# Substitutions in a minibinder directed at a DDE-type integrase/transposase/recombinase

A strand-borne tryptophan, flanked by aliphatic side chains, marked the site addressed on a DDE-type integrase/transposase/recombinase from Bacilli, of which the sequence below may be one domain. All structures and binding effects described here came from prediction, and none was measured.

Target sequence: KKFKPGYSLSDHINRKNLIQTEPTKKNKVWSTDITYIPTQQGRDYLSTIMDRYTKKVIAWDLGKRMTVELVQKTLNKAIKSQDYPEAVILHSDQGSQYTSLEYEELLKYYGMTHSFSR

Starting binder sequence: NLREIAEQFDPDDPDSMRRVLRALIEEFGPPVEDEINAYLKELSESDDLTPEEYEDLFVEVLKAIAQVLLAAAQ

Backbone model:
């Protein structure tokens, strides 16, 4: 902290795990990740969003690349399927698709807070 | 070709799950056959699932075959 410039500290502070306890109702905390699936032509990527309370998949999508567009499409589907809930915490790893400016702007648009795993 | 198979899935149509499972066997062959046949057996022995439960199962199947395919590649 005291003997290092603030750029690294600011990034570290802004990307925290916000999940202190498990949620007690649906549409409070969603988790998202990507699973890759080997195919004869390479890899397909499965993007999923799950509700941490219900343990149900609320959205998924497939893509050929691990892109911001893939995860944005998945998020848009999840929001629509749950009728635009407010104040949802989205929990993800720190993959570049999730830390991109485009993804963070979409979260802000939906009034969501971003939680990160270590 | 996986995307085309996934597009056949409709959580509101129970028959679509069985068609997708069989299409996955055709697409990926022996490595996934035992795993997928186990899912087909469970479906044949169970009451129909809700659309939400079919959605969960579909994602579960994709993750399961990903693990099997990764193991087979080694």
């Amino acid at each position: 902290k005291k003997f290092k410039p603030g750029y690294s500290l600011s990034d570290h502070i802004n990307r925290k795990n916000l999940i202190q306890t498990e949620p007690t109702k649906k549409n409070k905390v969603w988790s998202t990740d990507i699973t890759y699936i080997p195919t004869q032509q390479g890899r397909d990527y499965l993007s999923t969003i799950m509700d941490r309370y219900t343990k149900k998949v609320i959205a998924w999508d497939l893509g050929k690349r691990m892109t911001v567009e893939l995860v944005q499409k998945t998020l848009n589907k999840a929001i629509k399927s749950q009728d635009y809930p407010e104040a949802v915490i989205l929990h993800s790893d720190q993959g570049s698709q999730y830390t991109s400016l485009e993804y963070e702007e979409l979260l802000k648009y939906y009034g969501m807070t971003h939680s990160f795993s270590r | 070709n996986l995307r085309e198979i996934a597009e056949q899935f409709d959580p509101d149509d129970p028959d679509s799950m069985r068609r997708v499972l069989r299409a996955l066997i055709e697409e990926f062959g022996p490595p996934v056959e035992d795993e997928i046949n186990a899912y087909l057996k469970e479906l044949s022995e169970s009451d129909d699932l809700t659309p939400e439960e079919y959605e969960d199962l579909f994602v579960e199947v994709l993750k399961a075959i990903a693990q099997v395919l990764l193991a087979a590649a080694q």

The 74-residue helical binder met the target mainly through helix 4, with additional contacts from helices 1 and 2. Each design was made from, and compared with, the best design so far, termed the incumbent. All substitutions were in the binder.

## p.Phe28Leu and p.Phe58Lys

Binder Phe28, in helix 2, lay against target Thr39, and Phe58, in helix 4, against target Trp60. With leucine and lysine in their places, the design was far less likely to bind, by the model. No reliable binding arrangement emerged. Losing aromatic surface probably mattered, although the two substitutions could not be separated.

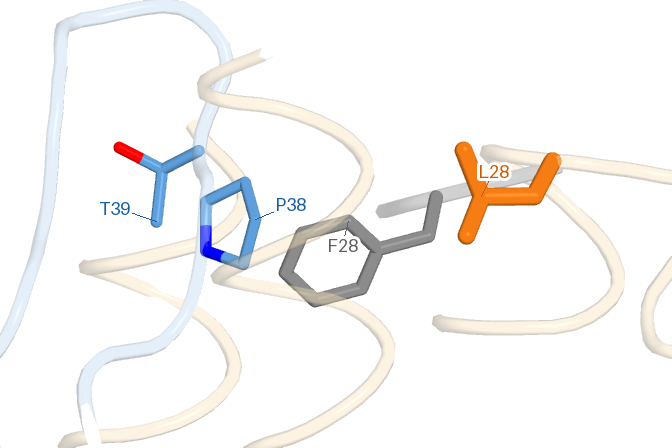
p.Phe28Leu near target Pro38 and Thr39, overlaid on the earlier pose, with the old side chain gray, the new one orange and target residues blue. Each close-up shows one of several predicted models, with close polar atoms joined by dashes; only those that persist from model to model count as bonds in the text.

## p.Glu52Asp

Glu52, in helix 4, had no consistent target partner before it was shortened to aspartate. Predicted binding was essentially unchanged, and the incumbent stayed. Asp52 formed a salt bridge with target Lys56, but exposed ion pairs compete with water and often add little.

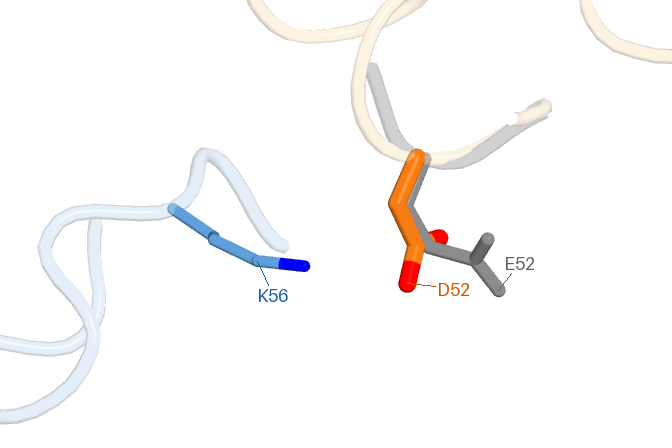
p.Glu52Asp with target Lys56.

## p.Leu69Met

Methionine replaced Leu69, which rested on target Pro38 from helix 4. The modelled interface improved, and this design became the incumbent. Met69 kept the proline contact, while binder Phe28 additionally reached target Ile37. A flexible, unbranched side chain may have let this hydrophobic patch settle more closely.

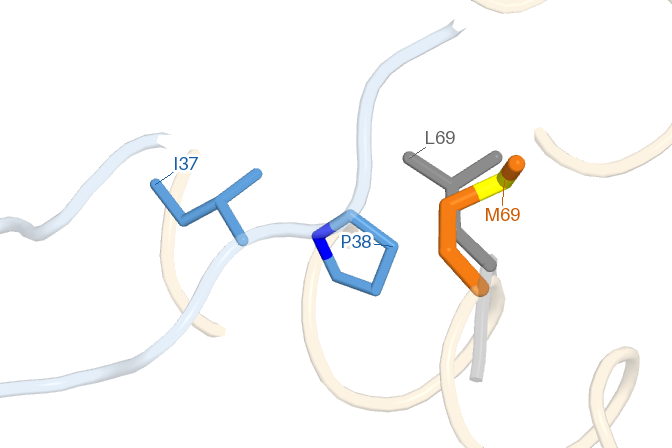
p.Leu69Met with target Ile37 and Pro38.

## p.Ala6Arg and p.Phe58Leu

Ala6, in helix 1, and Phe58 both contacted target Trp60 and became arginine and leucine, respectively. The pair was predicted to impair binding severely. The binder could not be placed with confidence. Added bulk at position 6, loss of the ring at 58, or both may have disturbed packing around the tryptophan.

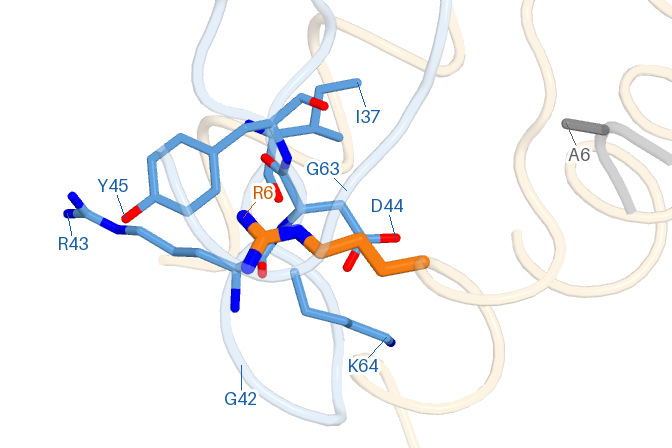
p.Ala6Arg overlaid on the earlier pose, near target Ile37, Asp44 and Lys64.

## p.Glu55Arg and p.Lys63His

In helix 4, Glu55 lay against target Trp60 and hydrogen-bonded to it, whereas Lys63 only grazed target Asp33, Thr35, Leu46 and Thr48. The design carrying arginine and histidine at these positions was far inferior by the score. Its placement was uncertain, so no new contacts could be assigned. A long, cationic residue at 55 may have been unwelcome near target Lys56, but neither substitution was isolated here.

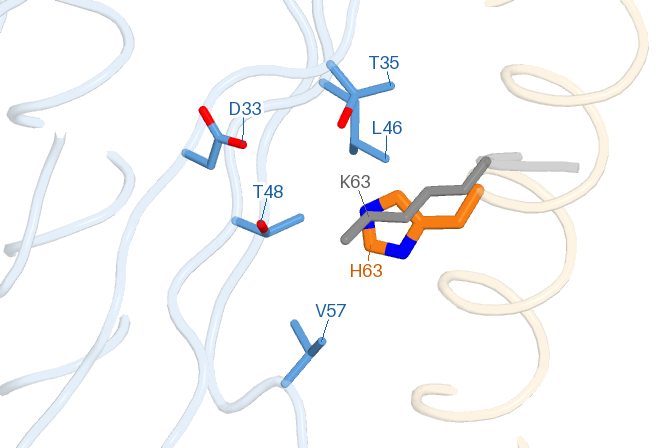
p.Lys63His with target Asp33, Thr35, Leu46 and Thr48.

## p.Leu2Asp and p.Phe58His

Aspartate replaced Leu2, which bridged target Ile37, Asp44 and Leu62 from helix 1, and histidine replaced Phe58 beside target Trp60. Predicted binding was greatly reduced. No dependable complex was obtained. Both substitutions made hydrophobic contacts more polar, and Asp2 would also have brought negative charge toward target Asp44.

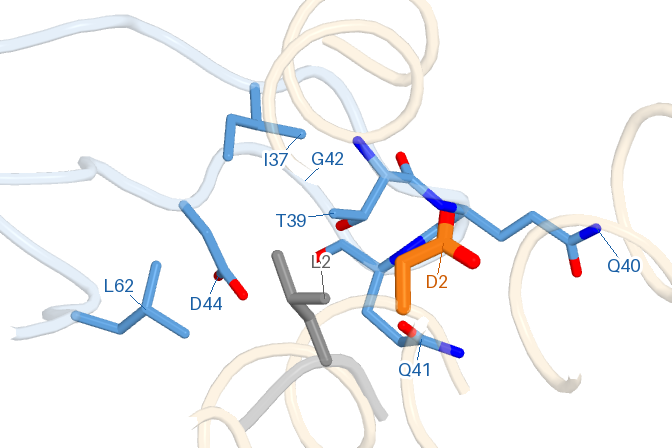
p.Leu2Asp overlaid on the earlier pose, near target Ile37, Asp44 and Leu62.

## p.Ala6Glu and p.Phe28Asn

Ala6, against target Trp60, became glutamate, and Phe28, against target Ile37 and Thr39, became asparagine. By the model, binding was much less likely. The binding mode was left unresolved. Polar groups at these nonpolar contacts would probably have had to shed water without finding compensating partners.

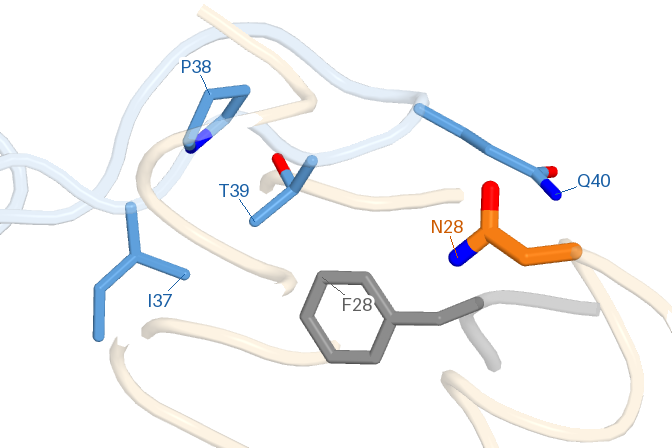
p.Phe28Asn overlaid on the earlier pose, near target Ile37, Pro38 and Thr39.

## p.Leu2Tyr and p.Glu27Asp

Tyrosine replaced Leu2 at target Ile37, Asp44 and Leu62. Aspartate replaced Glu27, in helix 2, which made a backbone hydrogen bond with target Gln40. The modelled interface deteriorated sharply, leaving no trustworthy placement. Tyrosine may have been too large for the leucine's space, although aspartate, a poorer helix former than glutamate, could also have contributed.

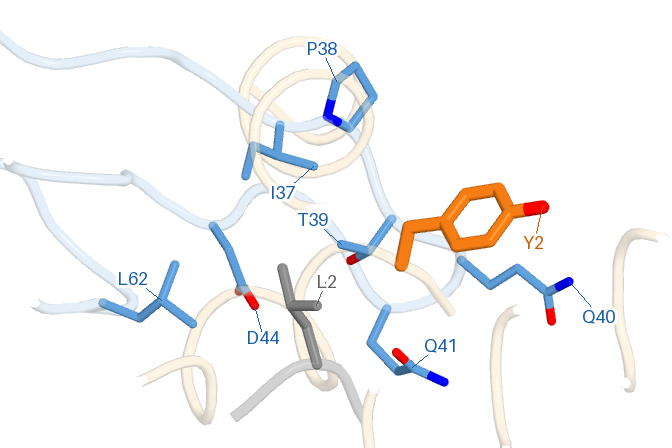
p.Leu2Tyr overlaid on the earlier pose, near target Ile37, Asp44 and Leu62.

## p.Lys63His

Histidine alone was substituted for Lys63, which lightly brushed target Asp33, Thr35, Leu46 and Thr48. This design was inferior by the score. His63 contacted and hydrogen-bonded to target Thr35, and binder Glu52 met target Lys56, so the contacts did not explain the decline. Removing positive charge near target Asp33 was one possible cause. The milder loss than in the earlier pair suggested that p.Glu55Arg had added a penalty.

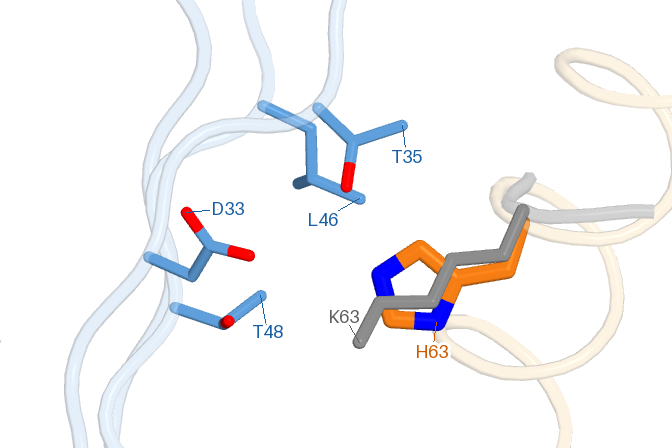
p.Lys63His with target Asp33, Thr35, Leu46 and Thr48.

## p.Val59Leu

Val59, which sat on target Val57 and Trp60 in the middle of the helix 4 interface, was enlarged to leucine. Predicted binding was strongly reduced. Leu59 kept both partners, but binder Ala6 and Glu55 lost their packing on target Trp60, and Asp56 its packing on target Lys56. New contacts from binder Glu52 to target Lys56 and binder Lys63 to target Leu46 did not compensate. The extra carbon probably wedged neighboring residues away from the target.

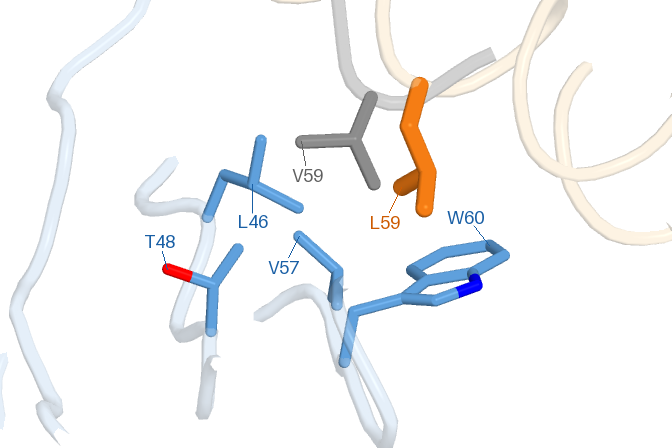
p.Val59Leu with target Leu46, Thr48, Val57 and Trp60.

## p.Arg3Glu and p.Phe28Tyr

Glutamate replaced Arg3, in helix 1, which hydrogen-bonded to the backbone of target Leu62, and tyrosine replaced Phe28 on target Ile37 and Thr39. Together they were predicted to impair binding substantially. Glu3 touched target Lys64 but lay near the like-charged Asp44, and Tyr28 retained only Thr39. Binder Leu70 also lost target Pro38, although Lys63 gained target Leu46. Charge repulsion and looser hydrophobic packing were both plausible causes.

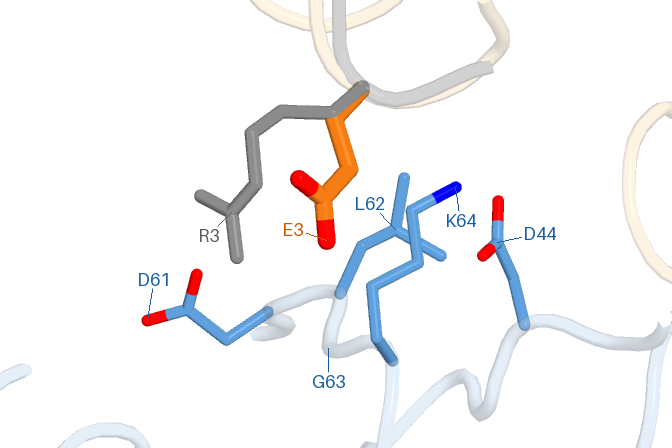
p.Arg3Glu with target Asp44, Leu62 and Lys64.

## p.Glu55Thr and p.Ala73Glu

Threonine replaced Glu55, the packing and hydrogen-bonding partner of target Trp60, and glutamate replaced Ala73, which had no persistent target contact at the end of helix 4. The design was superior by the score, and both substitutions were carried forward. Thr55 rested on target Val57, while Glu73 remained without a steady partner. The hydrogen bond to Trp60 was evidently dispensable. Threonine's methyl group may have suited the valine, but the gain could not be assigned to either substitution.

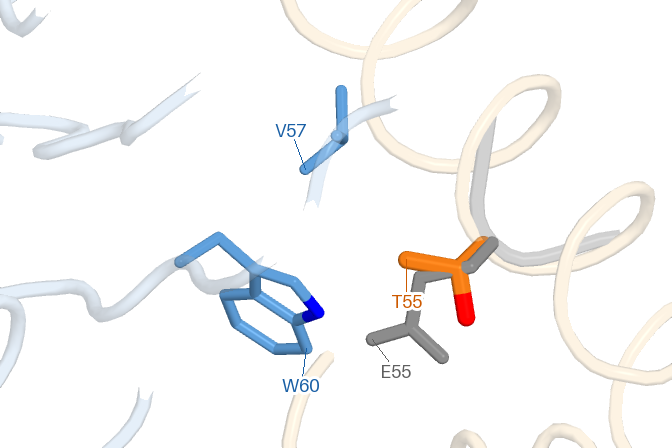
p.Glu55Thr with target Val57 and Trp60.

## p.Lys63Tyr

Lys63, still in only glancing contact with target Asp33, Thr35, Leu46 and Thr48, became tyrosine. By the model, this design was less likely to bind. Tyr63 lay against target Thr35 and Leu46 and hydrogen-bonded to Thr48, and binder Glu27 made a backbone hydrogen bond with target Gln40. As with histidine, richer contacts brought no benefit, which suggested that lysine's charge or flexibility mattered more.

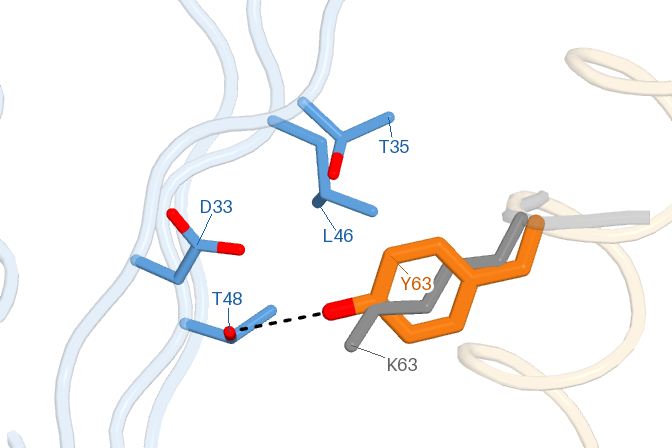
p.Lys63Tyr with target Asp33, Thr35, Leu46 and Thr48.

## p.Phe58Gly and p.Lys63Phe

Glycine replaced Phe58 at target Trp60, and phenylalanine replaced Lys63 at the fringe of target Asp33, Thr35, Leu46 and Thr48. The modelled interface deteriorated drastically. No convincing bound arrangement remained. Glycine would have removed an aromatic contact and probably weakened helix 4, while phenylalanine would have removed the charge near Asp33.

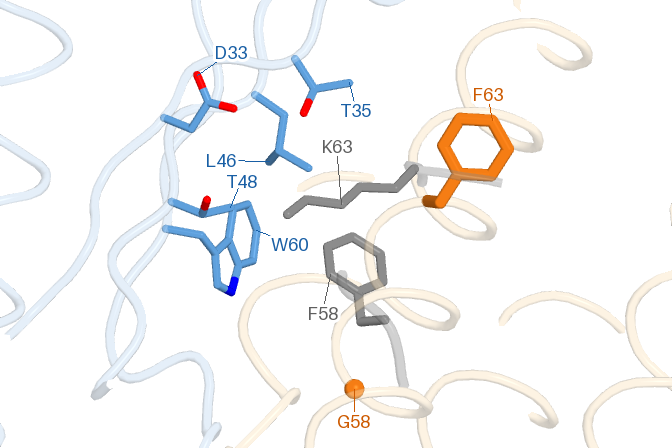
p.Lys63Phe and p.Phe58Gly with target Asp33, Thr35, Leu46, Thr48 and Trp60.

## p.Asp56Asn and p.Leu70Arg

In helix 4, Asp56 contacted target Lys56 and hydrogen-bonded to the backbone of target Val57, while Leu70 made only marginal contact with target Pro38. With asparagine and arginine at these positions, predicted binding was improved, and the design became the incumbent.

Asn56 kept the aspartate's contacts and added a hydrogen bond to the backbone of target Lys55. Arg70 lay along target Tyr36 and Pro38 and hydrogen-bonded to the Tyr36 backbone. Binder Lys63 also formed a salt bridge with target Asp33. Both new side chains could donate hydrogen bonds to backbone carbonyls, which may have explained their joint benefit.

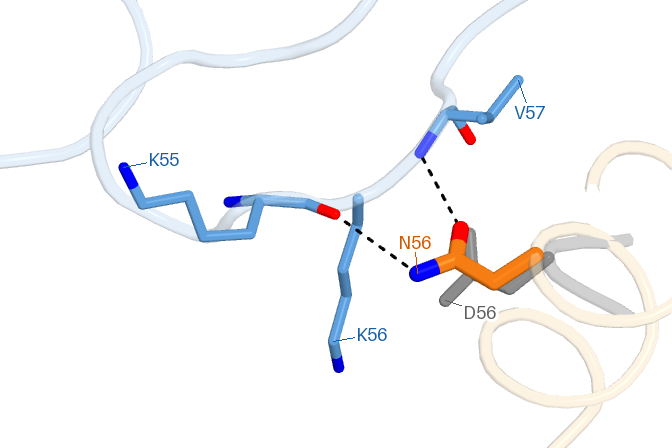
p.Asp56Asn with target Lys55, Lys56 and Val57.

## p.Ala66Val

Ala66, facing target Ile37 from helix 4, became valine. Binding became far less likely, by the model. Val66 still touched Ile37, now joined by binder Leu62, but Met69 and Arg70 both lost target Pro38, and Arg70 lost its hydrogen bond to the target Tyr36 backbone. The branched side chain apparently propped the end of the helix away from the target.

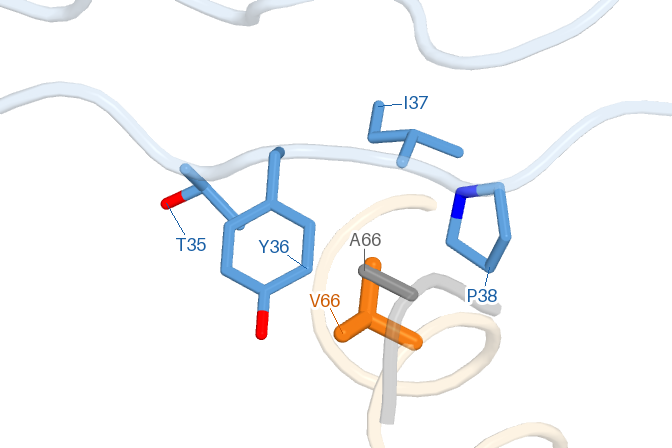
p.Ala66Val with target Tyr36, Ile37 and Pro38.

## p.Leu2Met and p.Phe28His

Methionine replaced Leu2 on target Ile37, Asp44 and Leu62, and histidine replaced Phe28 on target Ile37 and Thr39. The design was markedly inferior by the score. Met2 no longer reached target Leu62, nor His28 target Ile37, and binder Lys63 exchanged its salt bridge with target Asp33 for contact with Leu46. Thinner hydrophobic coverage from either substitution could have been responsible.

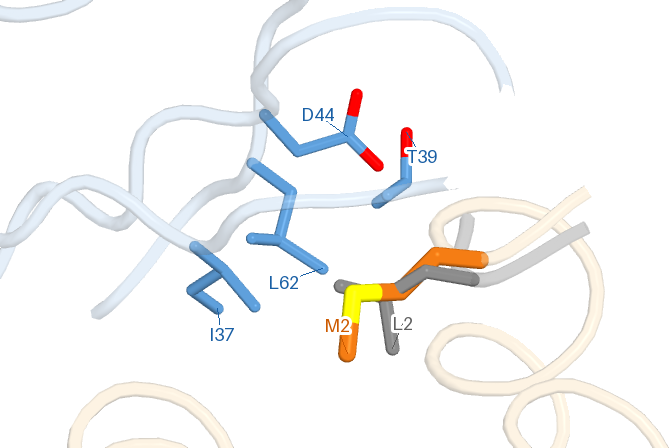
p.Leu2Met with target Ile37, Asp44 and Leu62.

## p.Phe28Trp

Phe28, spanning target Ile37 and Thr39, was enlarged to tryptophan. The substitution was predicted to impair binding. Trp28 kept Thr39 but lost Ile37, suggesting that the larger ring could not adopt the phenylalanine's position.

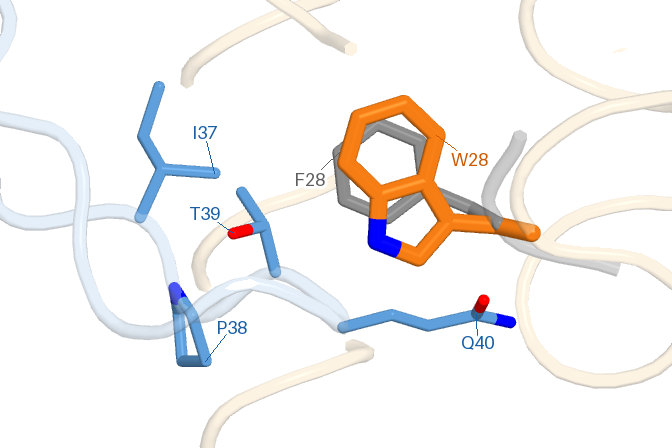
p.Phe28Trp with target Ile37, Pro38 and Thr39.

## p.Phe28Tyr

Tyrosine alone replaced Phe28 at target Ile37 and Thr39. Predicted binding was reduced, and the incumbent was retained. Tyr28 hydrogen-bonded to the backbone of target Pro38 but gave up both packing contacts, apparently a poor exchange. Binder Arg3 touched target Lys64 and no longer lay near the like-charged target Lys73, without offsetting the loss.

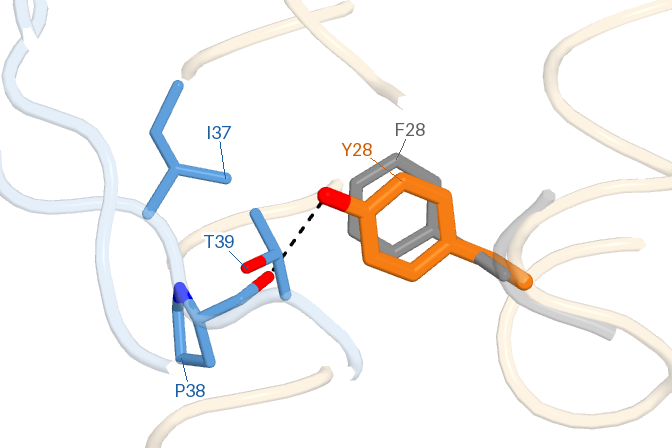
p.Phe28Tyr with target Ile37, Pro38 and Thr39.

## Final design and target preferences

The best design carried p.Glu55Thr, p.Asp56Asn, p.Leu69Met, p.Leu70Arg and p.Ala73Glu. It was far superior to the start by the score, and its interface was predicted with confidence. In this complex, binder Glu73 also contacted target Pro38.

Final binder sequence: NLREIAEQFDPDDPDSMRRVLRALIEEFGPPVEDEINAYLKELSESDDLTPEEYTNLFVEVLKAIAQVMRAAEQ

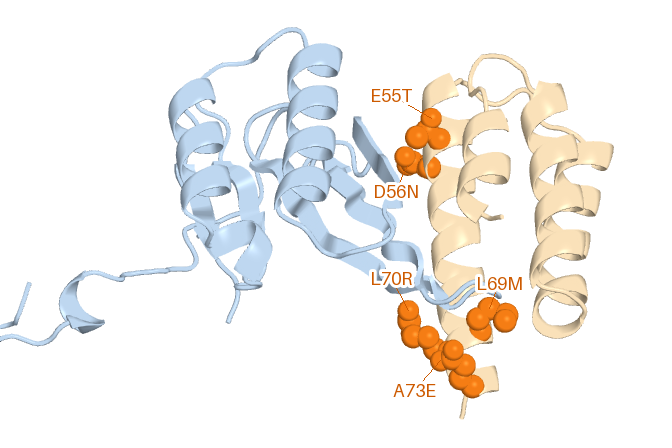
The final complex, with the target pale blue, the binder pale orange and side chains differing from the start as orange spheres.

The predictions favored a closely fitted hydrophobic center. Binder Ala6, Phe58 and Val59 surrounded target Trp60, and binder Leu62 covered target Leu46. Binder Leu2, Phe28 and Ala66 met target Ile37, with flexible Met69 on the adjacent Pro38. Single substitutions supported phenylalanine at 28, valine at 59, alanine at 66 and methionine at 69, whereas the evidence for Leu2, Ala6 and Phe58 came only from pairs.

At the margins, the predictions favored lysine at 63 near target Asp33, a short side chain such as threonine at 55 beside target Val57, and hydrogen-bond donors at 56 and 70 facing the target backbone. The preferences at 55, 56 and 70 also rested on paired substitutions. The changes to avoid, by the model, were added bulk at 59 or 66, larger or more polar rings at 28, rings at 63 and, less certainly, charged or polar residues in the hydrophobic center.